# Mutating a minibinder against a bacterial SLT domain protein

The target is a bacterial transglycosylase SLT domain-containing protein, or possibly one domain of it: MAKMLASQTLALVIRPALEKLSLWSLSAEELVLGTAIVESGLTYLKQHGDGPALGLWQVEPATHDDLYTNFLNFRPKLGSKLMELRAAGLSLDENLATNLMYGAAVCRLCYYRKPDALPAAGDIEGQASFWKQHYNTIFGKGTVRKYVYKVQQVLKLE

The starting minibinder has 93 residues: MTRTPAQERLLAFLREKLAEYRANPAGFKPAPKAPPGFALLADDDGFDDDEFDNGGAVFSLLRNVLSRDPEPLEGLTPEELKEARREFAREMR

Predicted starting complex, target first:
């Protein structure tokens, strides 16, 4: 699997996915991109070892199931928009792992359902804190400093 | 905006619960199973025009707190509920 350019991932995967959901904003696309950068480095689609996380956004199947059971089942129009991004013939978990637009959309919805406003566009420190609070759990090994460092490295090169 | 007493009661409850969440976000868990017959806030139409870009946040808080204590919904018409949800979304931003 090839490492993806962040600018191409944003323009070809993240932005279109968020627009399909009608949930695009500059704040949202920056957070979803930063999340992919810190979670997978845009390089791998499955957590190594015994970890269950899937795709560039490293979403666990349990988190994915909870999104349907406790959010999308009560938002059928939004759920239909997500389902339209699926590749036919793949399971939902296979879509999460390998369908990049689907994975980006799931990541966006994981943030959208949180009862806090997104951090402002350009606020990398705020984005890192929001990711740590709402996405990377207390058992996750990521840190605010790691998020900030990795995102800034990408912005410096691109 | 002129609100009915039922709408004011709901808004006061939601403001209190939002303050409780913000004081202790770790206490905010995924919503419990809805009680039998609990359907009111799943109406997607009230969240389609996300005027304040927080419809997911508003829905998640409402479902969490009203699944546990649905009493504040008593006496609300669907229209009154939709209006109160929109006002709360504005305040929550």
């Amino acid at each position: 699997m090839a490492k993806m350019l962040a600018s191409q991932t944003l323009a070809l995967v993240i932005r279109p996915a968020l627009e399909k959901l009608s949930l695009w904003s500059l704040s949202a696309e920056e957070l979803v991109l930063g999340t992919a950068i810190v979670e997978s480095g845009l390089t791998y689609l499955k957590q190594h070892g015994d970890g269950p996380a899937l795709g560039l956004w490293q979403v666990e199947p349990a988190t994915h199931d909870d999104l349907y059971t406790n959010f999308l089942n009560f938002r059928p129009k939004l759920g239909s928009k997500l389902m339209e991004l699926r590749a036919a013939g793949l399971s939902l978990d296979e879509n999460l792992a390998t369908n990049l637009m689907y994975g980006a959309a799931v990541c966006r919805l994981c943030y959208y359902r949180k009862p806090d406003a997104l951090p402002a566009a350009g606020d990398i420190e705020g984005q890192a804190s929001f990711w740590k609070q709402h996405y990377n759990t207390i058992f996750g090994k990521g840190t605010v400093r790691k998020y900030v460092y990795k995102v800034q490295q990408v912005l410096k090169l691109e | 905006m002129t609100r009915t007493p039922a709408q004011e009661r709901l808004l006061a409850f939601l403001r209190e619960k939002l303050a409780e969440y913000r004081a202790n976000p770790a206490g905010f868990k995924p919503a419990p199973k809805a009680p039998p017959g609990f359907a009111l806030l799943a109406d997607d139409d009230g969240f389609d025009d996300d005027e304040f870009d927080n419809g997911g946040a508003v829905f998640s808080l409402l479902r969490n707190v009203l699944s546990r204590d649905p009493e504040p919904l008593e006496g609300l018409t669907p229209e009154e509920l939709k209006e109160a949800r929109r006002e709360f979304a504005r305040e929550m931003r």

The site is a mostly helical surface with an aromatic patch at target F71 and F74 and a stretch running from Y112 to D116. Binder helix 3 touches both, acidic loop residues pair with target K77 and R108, and binder Y21 and M92 rest against target P115.

All structures and binding outcomes here come from prediction, not measurement. Each mutant is built on the template, meaning the best design so far, which is initially the starting sequence.

## 1. P72L and M92L

Prediction for P72L with M92L: probably a much worse binder. Binder P72 lies in a loop with no consistent target contact, while M92 in helix 4 leans on target P115. The shorter, branched leucine may fit P115 poorly, or losing proline may loosen the loop. The mutant has no reliable bound structure to settle this, and the template stays.

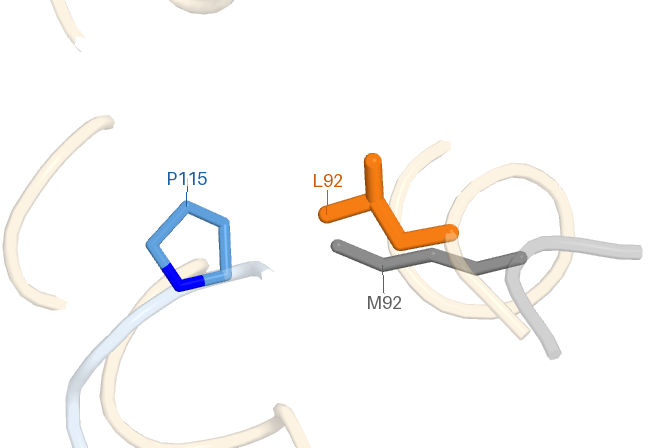
Binder M92L beside target P115, with the old side chain in gray, the new one in orange and the target in blue. The close-ups each come from a single predicted structure, whose polar contacts are dashed; the text follows the consensus of the predictions, so the two can differ.

## 2. F47Y and F59I

The F47Y/F59I mutant is predicted to bind far less tightly than the template. Binder F47 in helix 2 has no stable target contact, but F59 in helix 3 sits against target F71 and F74. Isoleucine is hydrophobic but lacks the flat ring that presumably suits these aromatics. The new binding mode is uncertain and F47Y may contribute, so this is inference. Neither is kept.

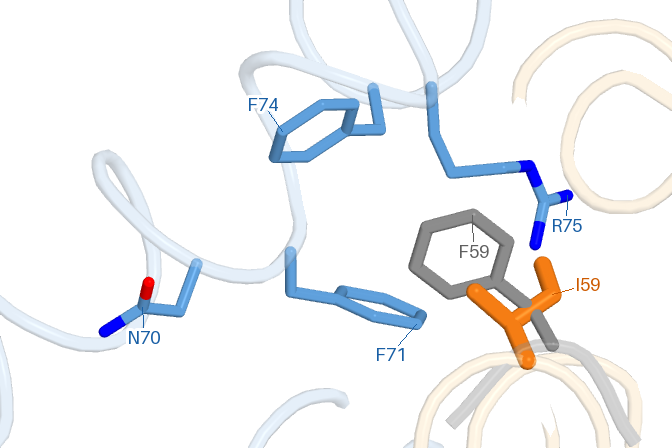
F59I overlaid on the template's pose, with target N70, F71, F74 and R75.

## 3. K33D and A57W

In this binder, K33D plus A57W sharply reduces predicted binding. Binder K33 is a loop residue without a steady partner on the target. A57 in helix 3 lies against target P115 and forms a backbone-to-backbone hydrogen bond with Y112. Such a close approach may leave no room for tryptophan, although the mutant cannot be placed confidently. Both are dropped.

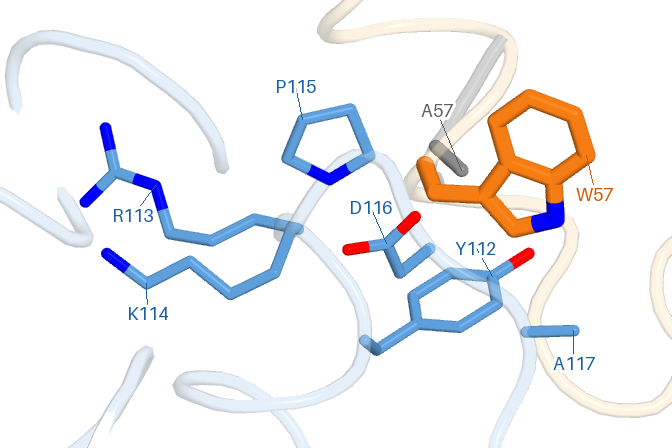
A57W with target Y112, R113, K114, P115, D116 and A117.

## 4. F28M and D53Y

Relative to the template, F28M with D53Y is expected to make a far poorer binder. Both are binder loop positions, and only D53 consistently touches the target, through a salt bridge to R108. Tyrosine removes the charge that pairing needs, a plausible cost, though F28M could also matter. No dependable complex emerges, and the template is unchanged.

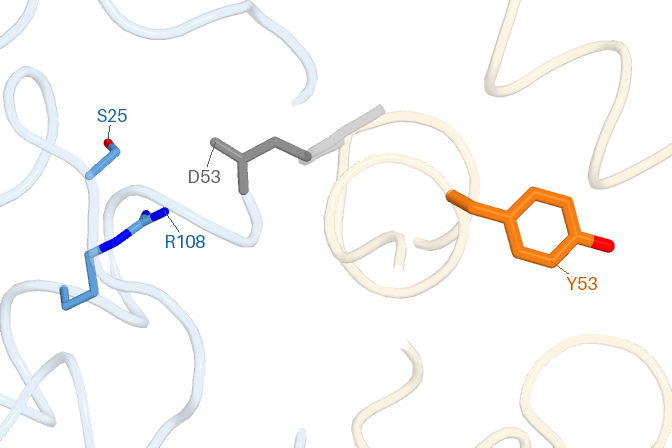
D53Y overlaid on the template's pose, with target S25 and R108.

## 5. F28L and D44W

The computed verdict on F28L with D44W: probably a much worse binder. Neither binder loop residue holds a lasting target contact in the template, and the mutant's placement is unresolved, so the contacts don't explain the loss. The pair is discarded.

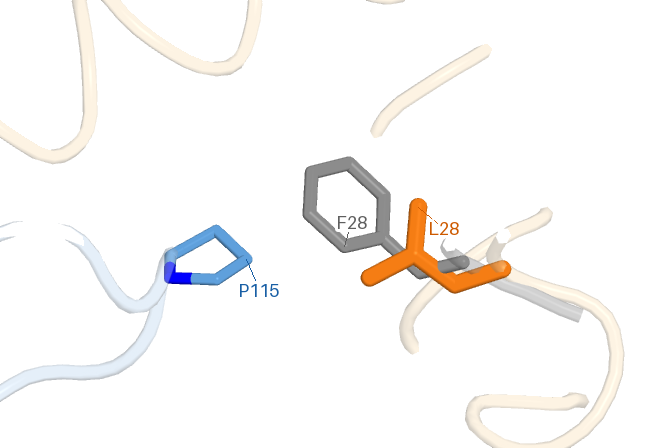
F28L overlaid on the template's pose, with target P115.

## 6. F28V and R63L

As modelled, the F28V/R63L mutant may well bind far less tightly than the template. Binder R63 in helix 3 lies against target F74, and leucine may lack the reach to cover that ring. However, binder F28 changes again and could matter for loop shape. Without a trustworthy bound structure or single mutants, the effects can't be separated. Neither carries forward.

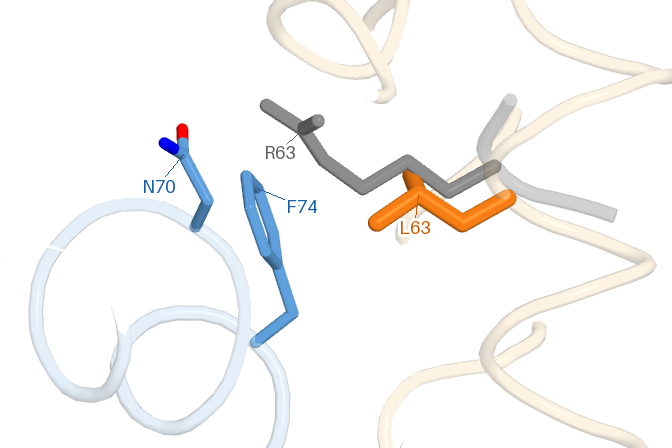
R63L with target N70 and F74.

## 7. A42D and A57W

Here, A42D with A57W greatly reduces computed binding. Binder loop residue A42 only grazes target F74 and P76, and aspartate would bring a charge near these nonpolar side chains. A57W again puts bulk where helix 3 approaches target Y112 and P115. Either could hurt, but the mutant finds no convincing position, and the template stands.

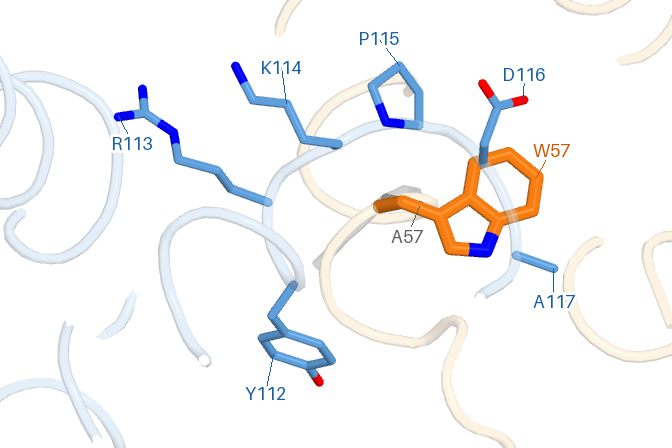
A57W alongside target Y112, R113, K114, P115, D116 and A117.

## 8. F59P and R63L

Compared with the template, F59P plus R63L gives a far poorer predicted binder. Both original helix 3 residues contact target F74, and F59 also meets F71. Proline removes the aromatic ring and tends to disrupt helices, so packing and backbone shape may both suffer. The new contacts can't be assigned, and both mutations are dropped.

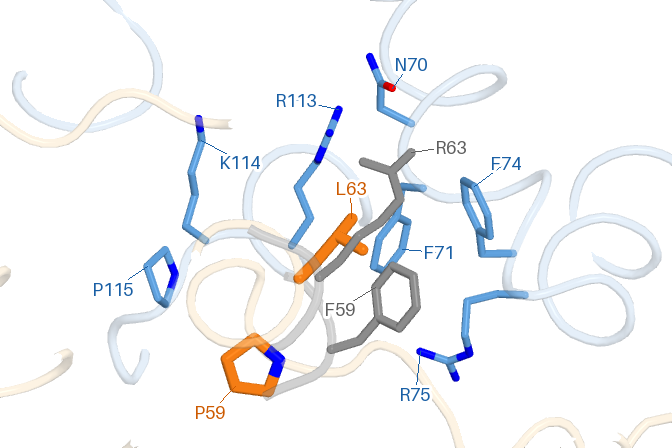
R63L and F59P overlaid on the template's pose, with target N70, F71, F74, R75, R113, K114 and P115.

## 9. A57L and R63L

Prediction for A57L with R63L: probably a much weaker binder. Leucine is smaller than tryptophan but may still crowd the spot where binder A57 meets target Y112 and P115. R63L also alters a partner of target F74, so blame is unclear. No reliable arrangement is found, and the template remains.

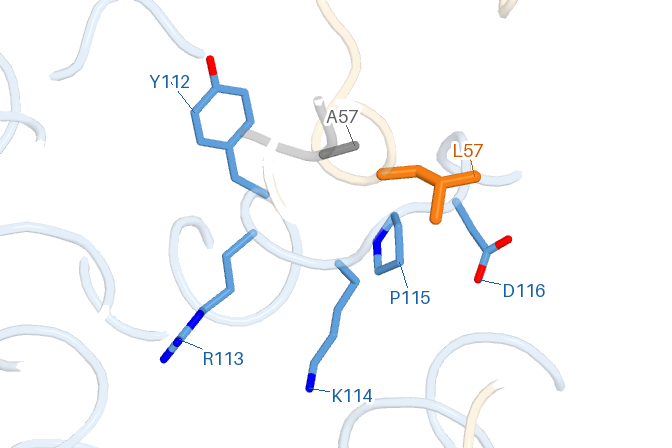
A57L overlaid on the template's pose, with target Y112, R113, K114, P115 and D116.

## 10. A57F and R63A

The A57F/R63A mutant is expected to bind less tightly than the template. It adds a ring near target P115 and removes most of the side chain that lay on target F74. The loss is milder than the earlier ones, but with the binding mode uncertain, contacts can't say why. Neither mutation is kept.

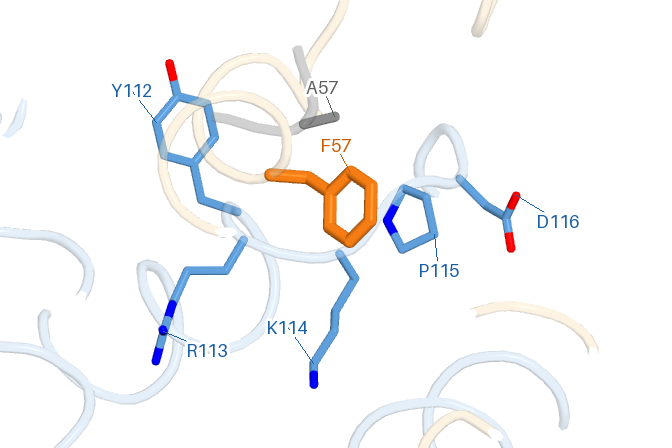
A57F with target Y112, R113, K114, P115 and D116.

## 11. D44W and R63H

In this binder, D44W with R63H strongly lowers predicted binding. Binder D44 has no steady target contact, though its charge may suit the site's basic residues. Histidine is shorter than arginine and mostly neutral, so it may not replace binder R63 against target F74. Both ideas are tentative without a credible complex, and the pair is set aside.

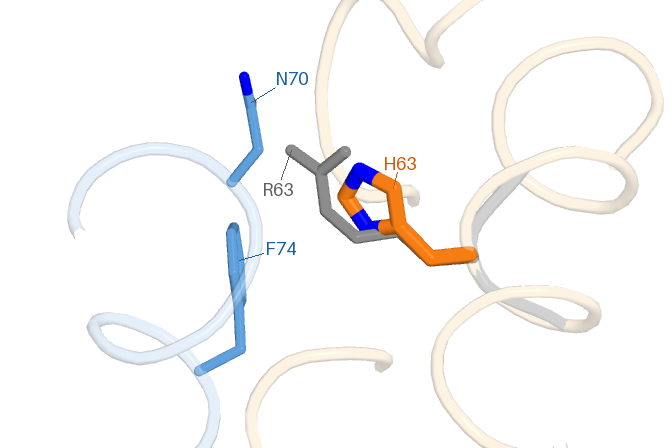
R63H overlaid on the template's pose, with target N70 and F74.

## 12. D45N and F47R

Relative to the template, D45N with F47R is computed to make a far poorer binder. Binder loop residue D45 forms a salt bridge with target K77, which neutral asparagine cannot preserve. F47R adds positive charge to the acidic stretch around helix 2. Poorer charge complementarity is a reasonable guess, but the mutant's position is undetermined. The template stays.

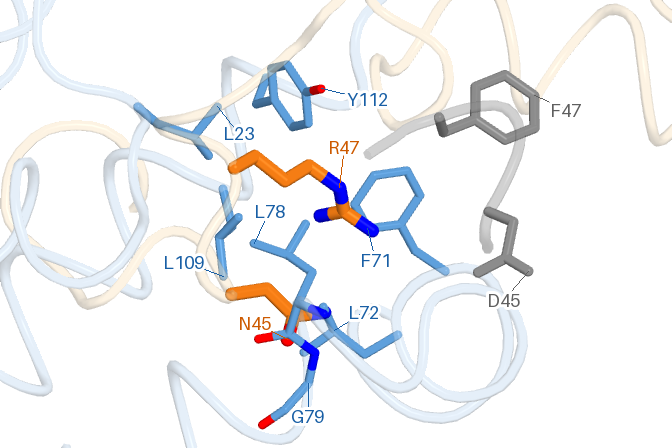
D45N and F47R overlaid on the template's pose, with target L23, F71, L72, L78, G79, L109 and Y112.

## 13. S60G and R63A

The modelled result for S60G with R63A: probably a much worse binder. Binder S60 hydrogen bonds to the backbone of target R113, and R63 rests on target F74. Trimming both takes contact surface off helix 3, and glycine may also destabilize it. The mutant has no well-defined placement and is dropped.

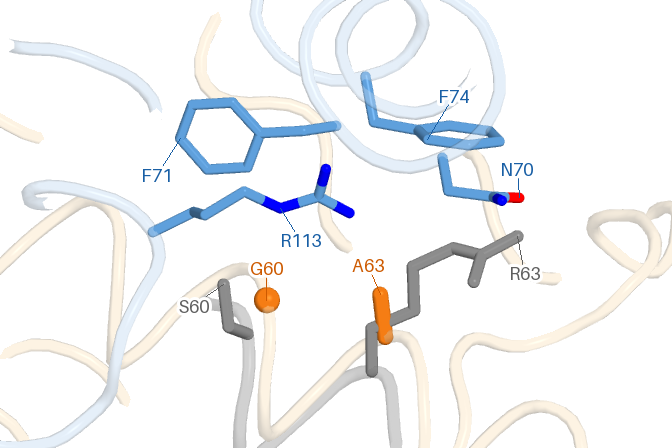
S60G and R63A with target N70, F71, F74 and R113.

## 14. S60M and L61F

The S60M/L61F mutant is predicted to bind far more tightly than the template. In helix 3, serine's hydrogen bond to the target R113 backbone gives way to M60 packing against target F71 and R113. Flexible, nonpolar methionine plausibly suits the space between a ring and arginine's long side chain.

Binder L61 had no steady target contact, and F61 just brushes P115. The backbone of binder G55 also gains a hydrogen bond to target Y112. The contacts suggest a role for M60, but neither mutation is tested alone. Both go into the new template.

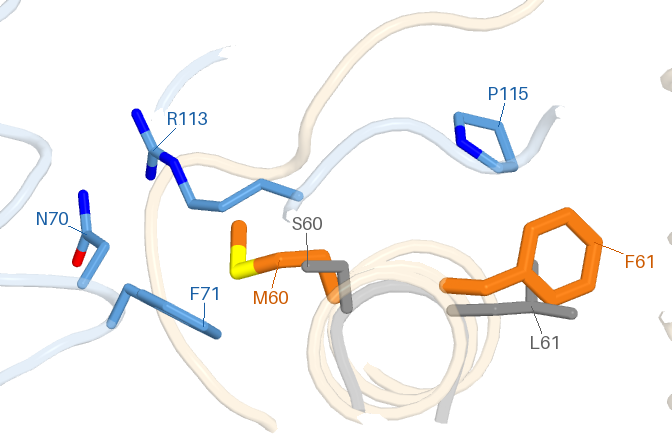
S60M and L61F with target N70, F71, R113 and P115.

## 15. F13L and A39S

On the new template, F13L with A39S boosts predicted binding. Binder position 13 is in helix 1 and position 39 is in a loop, and neither consistently touches the target before or after.

The gains appear elsewhere: binder D43 forms a backbone-to-backbone hydrogen bond with target F74, and binder D43 and D49 form salt bridges with target R75. The mutations may let the acidic segment settle differently, though which one matters is unknown. Both are kept.

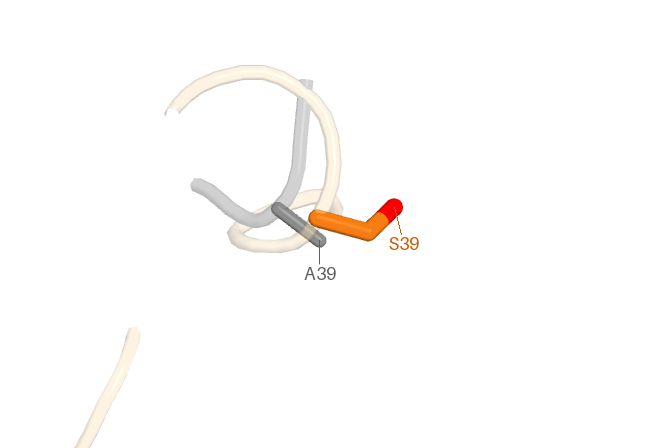
A39S, with no target residue close enough to be drawn.

## What this target wants from a binder

The best design overall carries F13L, A39S, S60M and L61F and is predicted to bind far better than the start, with a confidently modelled interface: MTRTPAQERLLALLREKLAEYRANPAGFKPAPKAPPGFSLLADDDGFDDDEFDNGGAVFMFLRNVLSRDPEPLEGLTPEELKEARREFAREMR

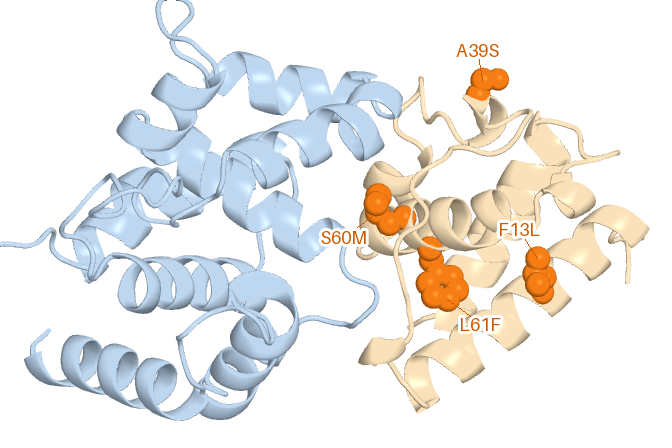
The final complex, with the target in pale blue, the binder in pale orange and side chains that differ from the start as orange spheres.

The predictions favor a hydrophobic center on binder helix 3: an aromatic F59 against target F71, F74 and R75, and a flexible M60 against F71 and R113, accompanied by F61. Small residues appear to suit binder positions 56 and 57, whose backbones hydrogen bond to target Y112. A long polar side chain seems to suit position 63, where arginine now engages target N70, while binder F38 covers F74. Binder Y21 and M92 provide packing against target P115, and Y21 also hydrogen bonds to D116.

Around that center, the predictions favor acidic side chains. Binder D43, D48 and D49 pair with target R75, although binder R85 leaves a like charge nearby.

They disfavor designs that enlarge binder A57, remove the F59 ring, strip charge from the acidic segment, or replace F28, F47, R63 or M92. Every such change comes paired with another, so treat these as cautions, since no single position's effect is isolated.